# Side-chain replacements in a minibinder against a mycobacterial glycosyl transferase family protein

The target was a glycosyl transferase family 28 C-terminal domain-containing protein from Mycobacterium. Its site was largely helical, with leucines and aromatic side chains lying among polar and charged ones.

Target sequence: MIFVIMGMEVHPFDRLAHAVDELARTGAVEDDFFVQLGTCKYEPRYARFERFLSFGDLCEQIRRASVVVTHAGAGSALSCIEQGKHPVIVPRRSSLGEHVDEHQLPFAEKLEAGGLATVAREMEELPAAIDATRSMSAPPDALGRARELTEWLETYWQGLGAGRSKGRRGLRALSPRHR

Starting design, a 75-residue minibinder: MSKEEEALDAILFLFSAMIVIQGPQSKEYYRKFARQYLKNNGVENTEEMEERIDKMIDMVPSFLEENGLLKEGLL

The two are predicted to dock like this:
């Protein structure tokens, strides 16, 4: 199954929803689609979808997927990598009047340069990007340094707020589970 | 935990990942990122939230310098 993540953001990504549904209609790639549709106004006619998933269910679909296609949200891309997947990332485009987060594309491009993601800039690139990533995975320690830095900064931050710190540890807001 | 606290935890991890993957960026880069993150996730950017984010951003360069951790792209 190919899992598609539109995100939980307030801005719809209908262009990707249309492109995915067309691939489902034509059978241009192997495997069926399952779409986390979010706020998209277009509802797929051929791909299966749910609008909203709990974080636990989202992670389960990522784990089950042969390929994950995701919007360019850094949190979504990192969740895929944390689950051992090499995501296909599809950025929004300002030239099409889409609400662009200026940080998303540069970050996605660094992930691609580091071998942790594939960026599909045009919808025509999706079939080839999906096929190329079927056998790719992220190593278990891909985000190990980021987790280490987060823990150090969290301890440092709590020290600065001494006396009222809640003692937060780890990445609960972005969970996947950490050992 | 409140939406505000969850957002701050998420932002801290995202800053850490961006530092490791891209190398350190300007404070304005992180400030713009955090504001956009709050907007995209429907979290109100109150004056108190902005102050907390600014304190978080201000500590990162000091922490990295004090611990000899200023590095560029580490993937």
């Amino acid at each position: 199954m190919i899992f598609v993540i539109m995100g939980m953001e307030v801005h719809p990504f209908d262009r990707l929803a249309h492109a995915v549904d067309e691939l489902a209609r034509t059978g241009a790639v192997e495997d069926d689609f399952f779409v986390q549709l979010g706020t998209c106004k277009y509802e797929p006619r051929y791909a299966r979808f749910e609008r909203f998933l709990s974080f636990g269910d989202l992670c389960e679909q990522i784990r089950r997927a042969s390929v994950v296609v995701t919007h360019a949200g850094a949190g979504s891309a990192l969740s895929c990598i944390e689950q051992g997947k090499h995501p296909v990332i599809v950025p929004r485009r300002s030239s099409l009047g889409e609400h662009v987060d200026e940080h998303q594309l540069p970050f996605a491009e660094k992930l691609e340069a580091g071998g942790l993601a594939t960026v599909a800039r045009e919808m025509e690139e999706l079939p080839a990007a999906i096929d190329a990533t079927r056998s790719m995975s992220a190593p278990p320690d891909a985000l190990g340094r980021a987790r280490e830095l987060t823990e150090w900064l969290e301890t440092y931050w709590q020290g600065l707020g001494a006396g009222r710190s809640k003692g937060r540890r780890g990445l609960r807001a972005l969970s996947p589970r950490h050992r | 935990m409140s939406k505000e606290e969850e957002a701050l935890d998420a932002i801290l991890f995202l800053f850490s990942a961006m530092i490791v993957i891209q190398g350190p960026q300007s404070k304005e880069y992180y400030r713009k990122f955090a504001r956009q993150y709050l907007k995209n996730n429907g979290v109100e950017n109150t004056e108190e939230m902005e102050e907390r984010i600014d304190k978080m951003i201000d500590m990162v360069p000091s922490f990295l310098e004090e611990n000899g951790l200023l590095k560029e792209g580490l993937l």

All structures and effects on binding were computed, so they are plausible estimates and not measurements. Every replacement was made in the binder, and each mutant was built on and compared with the best design so far.

## Mutant 1: Ser62→Asp

The Ser62→Asp mutant was predicted to bind more strongly than the starting design. On the binder's third helix, serine and aspartate alike only grazed target Tyr156, but neighbouring binder Phe63 gained packing against target Leu149. The benefit may therefore have been indirect. Asp62 was carried forward.

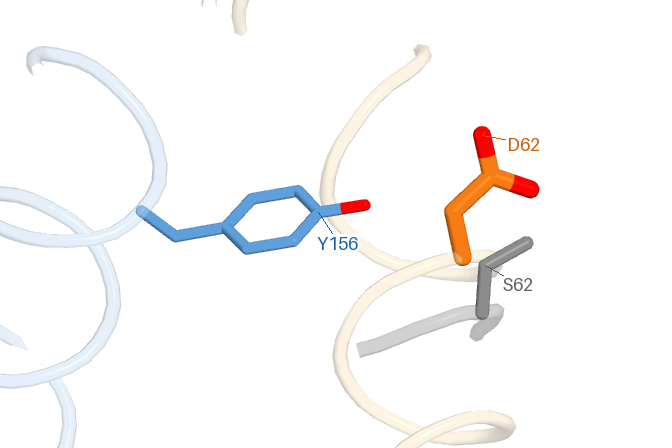
Ser62→Asp beside target Tyr156, with the old side chain gray, the new one orange and the target blue. The close-ups each come from a single predicted structure, whose polar contacts are dashed; some don't hold up in repeat predictions, and the text doesn't count them.

## Mutant 2: Ser16→Leu and Ile21→Val

Together, Ser16→Leu and Ile21→Val hurt predicted binding badly. In the first helix, binder Ser16 had hydrogen-bonded to target Thr150. Leucine, lacking a hydroxyl, lost that bond along with contact to target Ala146. The shorter valine kept target Phe107 and Leu111 but no longer reached Lys110. Binder Met18 and Ile19 also lost their packing. Neither replacement could be blamed alone, and the mutant was discarded.

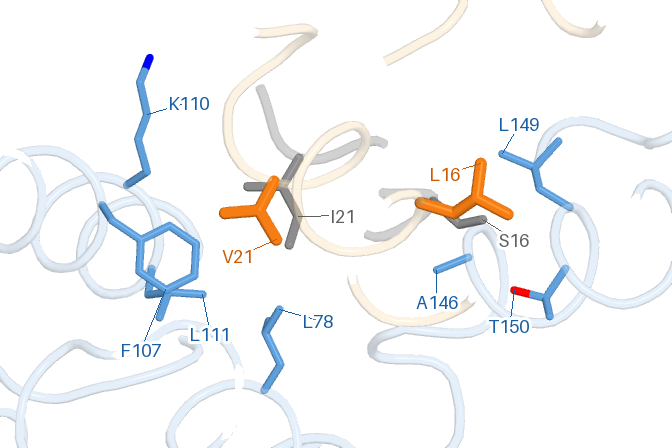
Ser16→Leu and Ile21→Val with target residues including Phe107, Lys110, Leu149 and Thr150.

## Mutant 3: Phe63→Trp

The modelled effect of Phe63→Trp on binding was negative. From the third helix, phenylalanine had nestled among target Leu149, Trp152, Leu153 and Tyr156. Tryptophan retained only Leu149 and Trp152, and the binder shifted, suggesting that the larger ring fitted this hydrophobic patch poorly. Phenylalanine stayed.

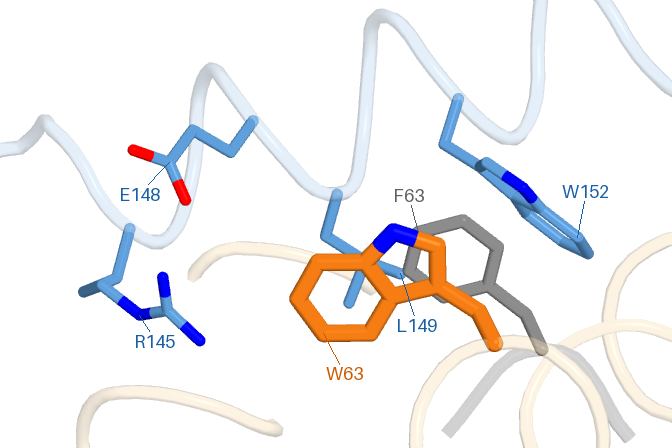
Phe63→Trp near target Leu149 and Trp152, with the old binder laid onto the new pose.

## Mutant 4: Glu6→Lys and Phe15→Met

With Glu6→Lys and Phe15→Met, the binder was expected to bind more strongly than the best design so far. Neither first-helix position touched the target consistently before or after, so the contacts did not explain the gain. Both replacements were kept.

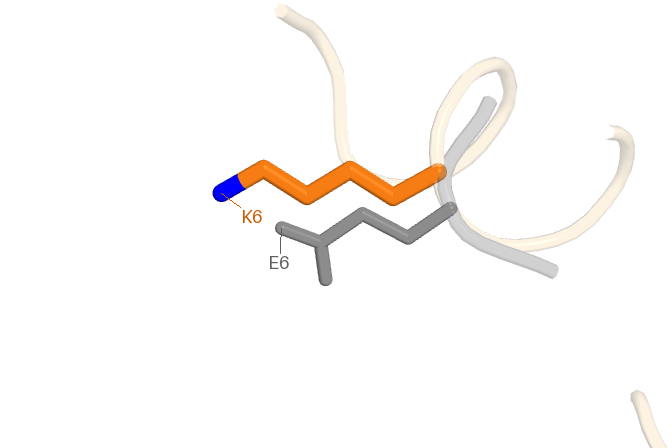
Glu6→Lys, with no target residue close enough to be drawn.

## Mutant 5: Ser16→Leu, Asn40→Glu, Met56→Leu and Leu74→Phe

Binding was computed for Ser16→Leu, Asn40→Glu, Met56→Leu and Leu74→Phe, which together weakened it. Binder Leu16 reached target Leu153 but again gave up the hydrogen bond to Thr150. In the second helix, binder Glu40 packed against target Met8 while bringing a like charge near target Glu9. Binder position 56 lost target Trp157, and loop position 74 lost its backbone hydrogen bond to target Arg145. Any of these could have contributed, and none was kept.

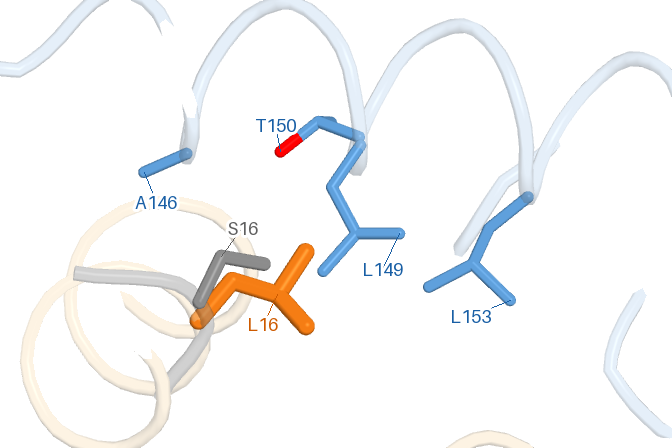
Ser16→Leu among target Ala146, Leu149, Thr150 and Leu153.

## Mutant 6: Ile19→Val

The predicted effect of Ile19→Val on binding was strongly negative. Valine still met target Leu149 from the first helix, but binder Val60 and Glu66 stopped packing against target Leu153 and Tyr156, respectively. Isoleucine's extra carbon may have helped seat the third helix. Isoleucine was retained.

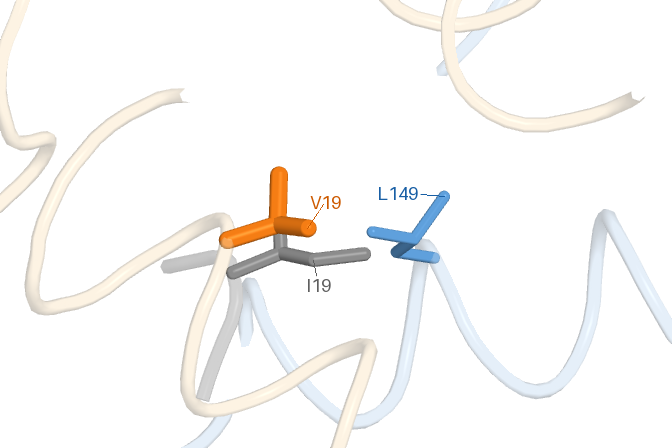
Ile19→Val beside target Leu149.

## Mutant 7: Gly73→Ser

The Gly73→Ser mutant was predicted to bind about as strongly as the best design so far. This loop position made no lasting target contact with either residue. Binder Val60 lost its packing against target Leu153 without evident cost, so that loss alone probably did not explain mutant 6. Glycine stayed.

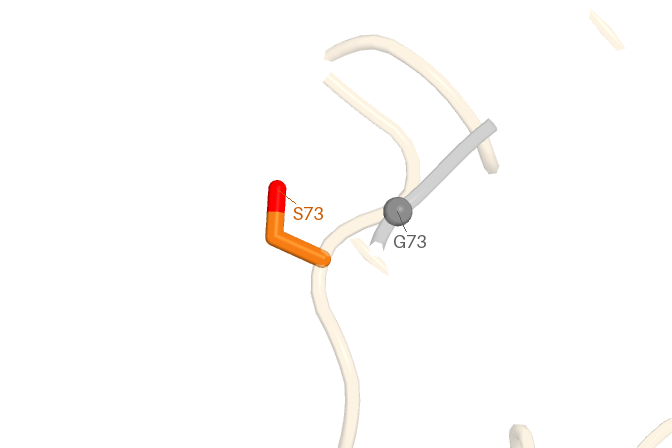
Gly73→Ser, with no target residue within drawing range.

## Mutant 8: Leu14→Glu, Met18→Gln, Lys32→Met and Met56→Trp

Combining Leu14→Glu, Met18→Gln, Lys32→Met and Met56→Trp greatly reduced modelled binding. The binder adopted a different pose. Its Glu14 hydrogen-bonded to the backbone of target Gly75 but lost Leu78, and its Gln18 met target Ala74 instead of Phe107. Binder Met32 made no steady contact, while binder Trp56 left target Trp157 and merely brushed Leu160. Polar side chains probably suited the first helix's hydrophobic partners poorly, although no replacement was isolated. All were discarded.

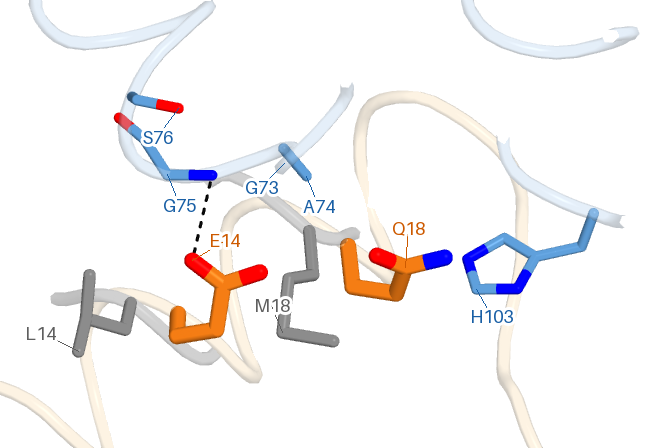
Leu14→Glu and Met18→Gln near target Ala74, Gly75 and His103, with the old binder laid onto the new pose.

## Mutant 9: Ala17→Leu and Phe63→Met

The computed effect of Ala17→Leu with Phe63→Met on binding was sharply negative. Binder Ala17 had rested against target Leu78, and binder Phe63 in the patch around target Trp152. The mutant could not be placed reliably, leaving crowding by leucine or loss of the aromatic ring as conjectures. Neither replacement was kept.

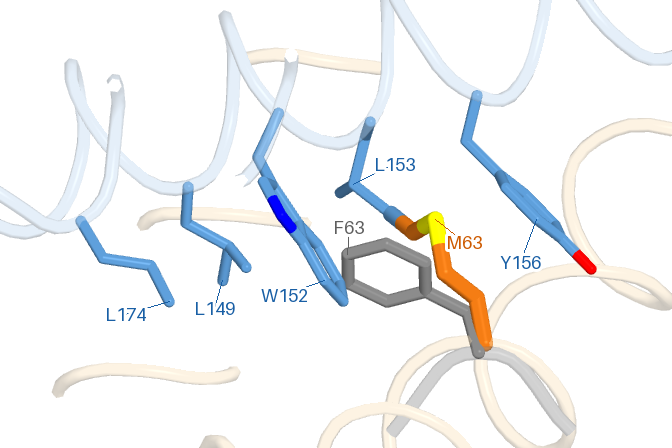
Phe63→Met with target Leu149, Trp152, Leu153, Tyr156 and Leu174.

## Mutant 10: Leu75→Trp

The Leu75→Trp mutant was expected to bind far less strongly than the best design so far. The binder's terminal leucine had only skimmed target Arg145, and tryptophan found no steady partner. Binder Glu66 lost packing against target Tyr156, but these small changes hardly explained so large a drop. Leucine stayed.

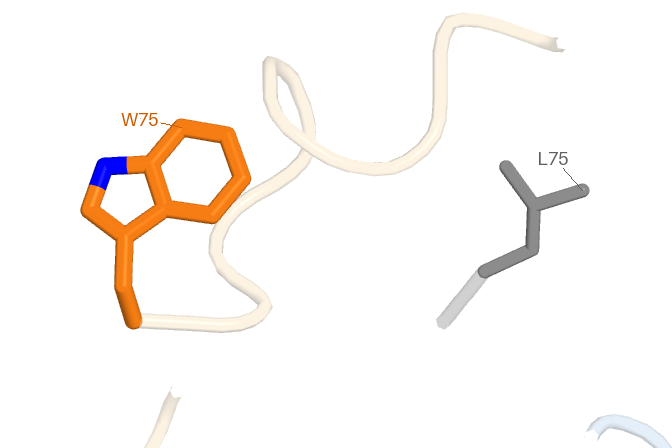
Leu75→Trp, with the old binder laid onto the new pose and no target residue near enough to draw.

## Mutant 11: Phe13→Ile, Met18→Leu, Ile19→Leu and Met59→Arg

Binding was modelled for Phe13→Ile, Met18→Leu, Ile19→Leu and Met59→Arg, which together hurt it severely. The original first-helix residues had covered target Leu143, Ala146, Arg147, Phe107 and Leu149, while binder Met59 lay against target Leu153, Tyr156 and Trp157. A charged arginine might have been unwelcome on that nonpolar surface, but no dependable pose emerged to support this. The mutant was dropped.

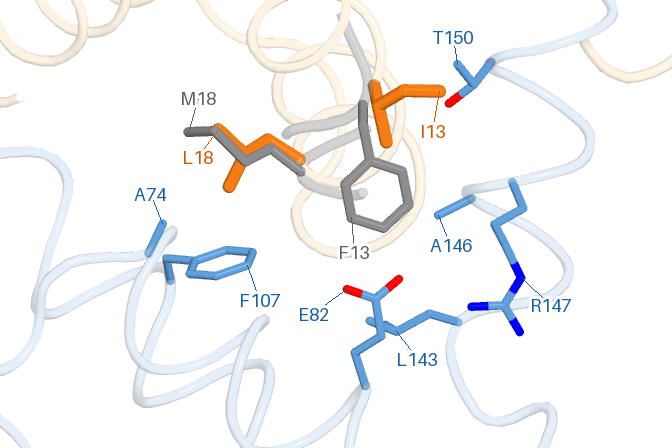
Phe13→Ile and Met18→Leu near target Phe107, Leu143 and Arg147, with the mutant laid onto the earlier design's pose.

## Mutant 12: Leu14→His and Phe63→Ile

The effect of Leu14→His with Phe63→Ile on predicted binding was strongly negative. Binder His14 kept target Leu78 but lost Gly75, and binder Ile63 lost target Leu149. The pose shifted, and binder Glu66 gave up both its hydrogen bond and its packing with target Tyr156. Histidine's polarity or isoleucine's shorter reach may have unsettled the fit. Neither was kept.

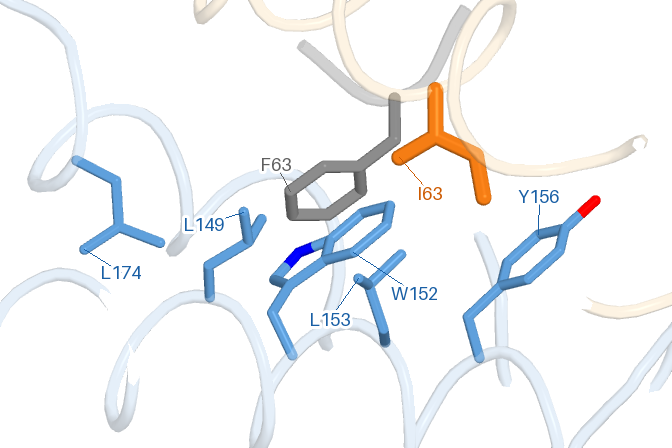
Phe63→Ile with target Leu149, Trp152, Leu153, Tyr156 and Leu174.

## Mutant 13: Phe63→Asn

The Phe63→Asn mutant was computed to bind less strongly than the best design so far. Asparagine, presumably too small and polar for the patch, made no stable target contact. Binder Pro61 picked up target Trp152, but binder Ala17 lost target Leu78, and the hydrogen bond to target Tyr156 disappeared. Phenylalanine was retained.

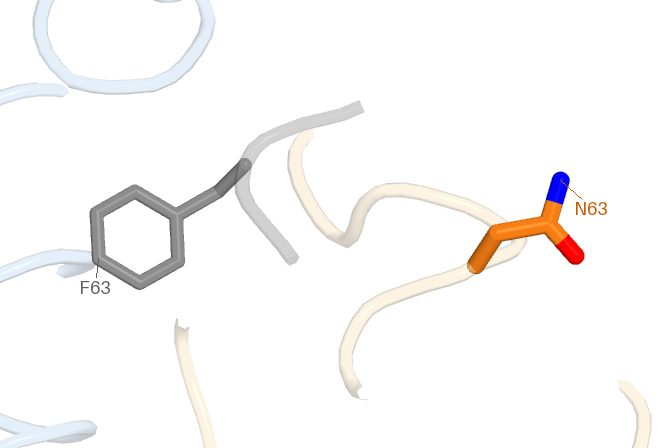
Phe63→Asn, with the old binder laid onto the new pose and no target residue close enough to show.

## Mutant 14: Ile21→Val, Lys55→Glu, Val60→Ile and Lys71→Glu

Together, Ile21→Val, Lys55→Glu, Val60→Ile and Lys71→Glu helped predicted binding. Binder Val21 again held target Phe107 and Leu111 without Lys110. Binder Glu55 and Ile60 lightly touched target Trp157 and Leu153, respectively, while loop position 71 still had no steady partner. As the pose shifted, binder Met18 gained target Ala74 and binder Leu14 lost target Gly75.

The contacts singled out no cause, although valine's acceptance here suggested that Ser16→Leu had been the greater liability in mutant 2. All four replacements were carried forward.

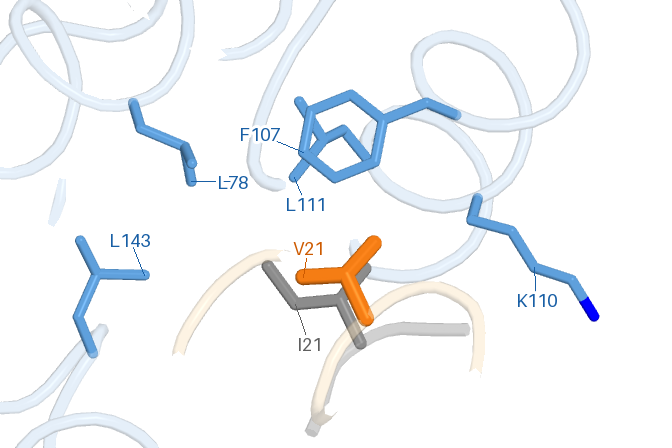
Ile21→Val with target Leu78, Phe107, Lys110, Leu111 and Leu143.

## Mutant 15: Val20→Ala and Leu69→Phe

The expected effect of Val20→Ala with Leu69→Phe on binding was strongly negative. In the first helix, alanine kept target Ala146 but lost Arg145. In the loop, phenylalanine added target Leu149 to the existing Trp152 contact. Lost packing, added bulk or both may have been responsible, and the pair was discarded.

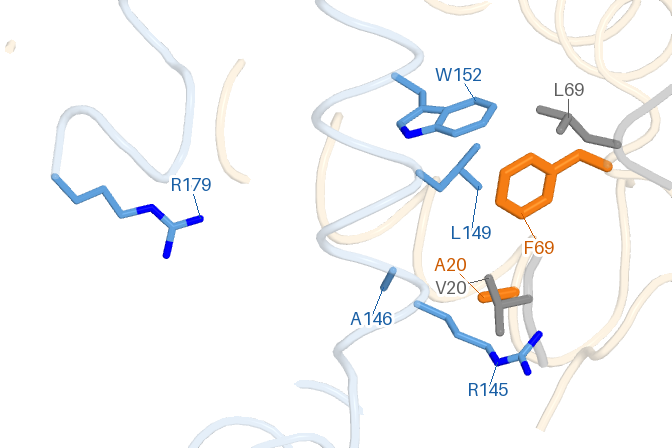
Val20→Ala and Leu69→Phe near target Arg145, Ala146, Leu149 and Trp152.

## Mutant 16: Tyr29→Asp

The Tyr29→Asp mutant was predicted to bind less strongly than the best design so far. From the second helix, aspartate still packed against target His103 and added a hydrogen bond to it, but sat near negatively charged target Glu102. Binder Met18 lost target Ala74, while binder Leu14 regained target Gly75. Repulsion plausibly outweighed the new bond. Tyrosine stayed.

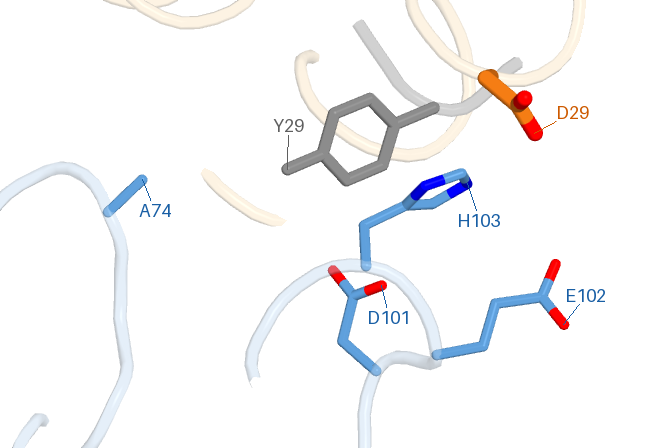
Tyr29→Asp with target Ala74, Asp101, Glu102 and His103.

## The final design and what the predictions favored

Mutant 14 was the best overall, with a confidently modelled interface and far better predicted binding than the start. It carried Glu6→Lys, Phe15→Met, Ile21→Val, Lys55→Glu, Val60→Ile, Ser62→Asp and Lys71→Glu.

Final sequence: MSKEEKALDAILFLMSAMIVVQGPQSKEYYRKFARQYLKNNGVENTEEMEERIDEMIDMIPDFLEENGLLEEGLL

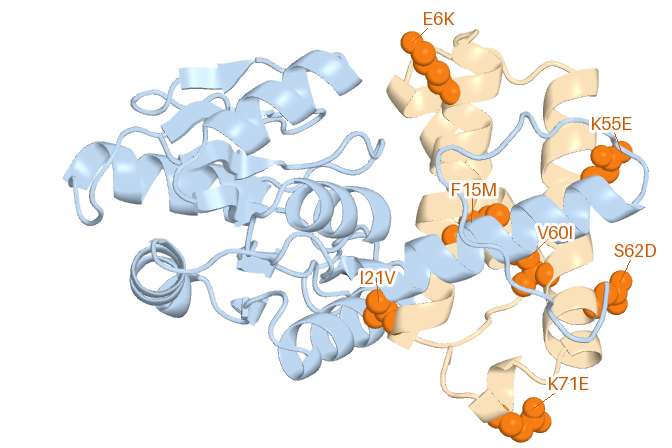
The final complex, with the target pale blue, the binder pale orange and side chains that differ from the start as orange spheres.

The predictions favored preserving a closely fitted hydrophobic face, since the retained replacements lay mostly at its margins or away from it. Single replacements supported isoleucine at binder position 19 against target Leu149, phenylalanine at binder 63 among target Leu149, Trp152, Leu153 and Tyr156, tyrosine over aspartate at binder 29, and leucine over tryptophan at binder 75.

Contacts and combined replacements gave more tentative support to nonpolar side chains at binder positions 13, 14, 18, 20, 21, 56 and 59, a small residue at 17, and hydrogen bonds from binder Ser16 to target Thr150 and binder Glu66 to target Tyr156. The predictions disfavored resizing binder Ile19 or Phe63, putting polar groups on the hydrophobic face, and placing an acid beside target Glu102, even one that gained a hydrogen bond.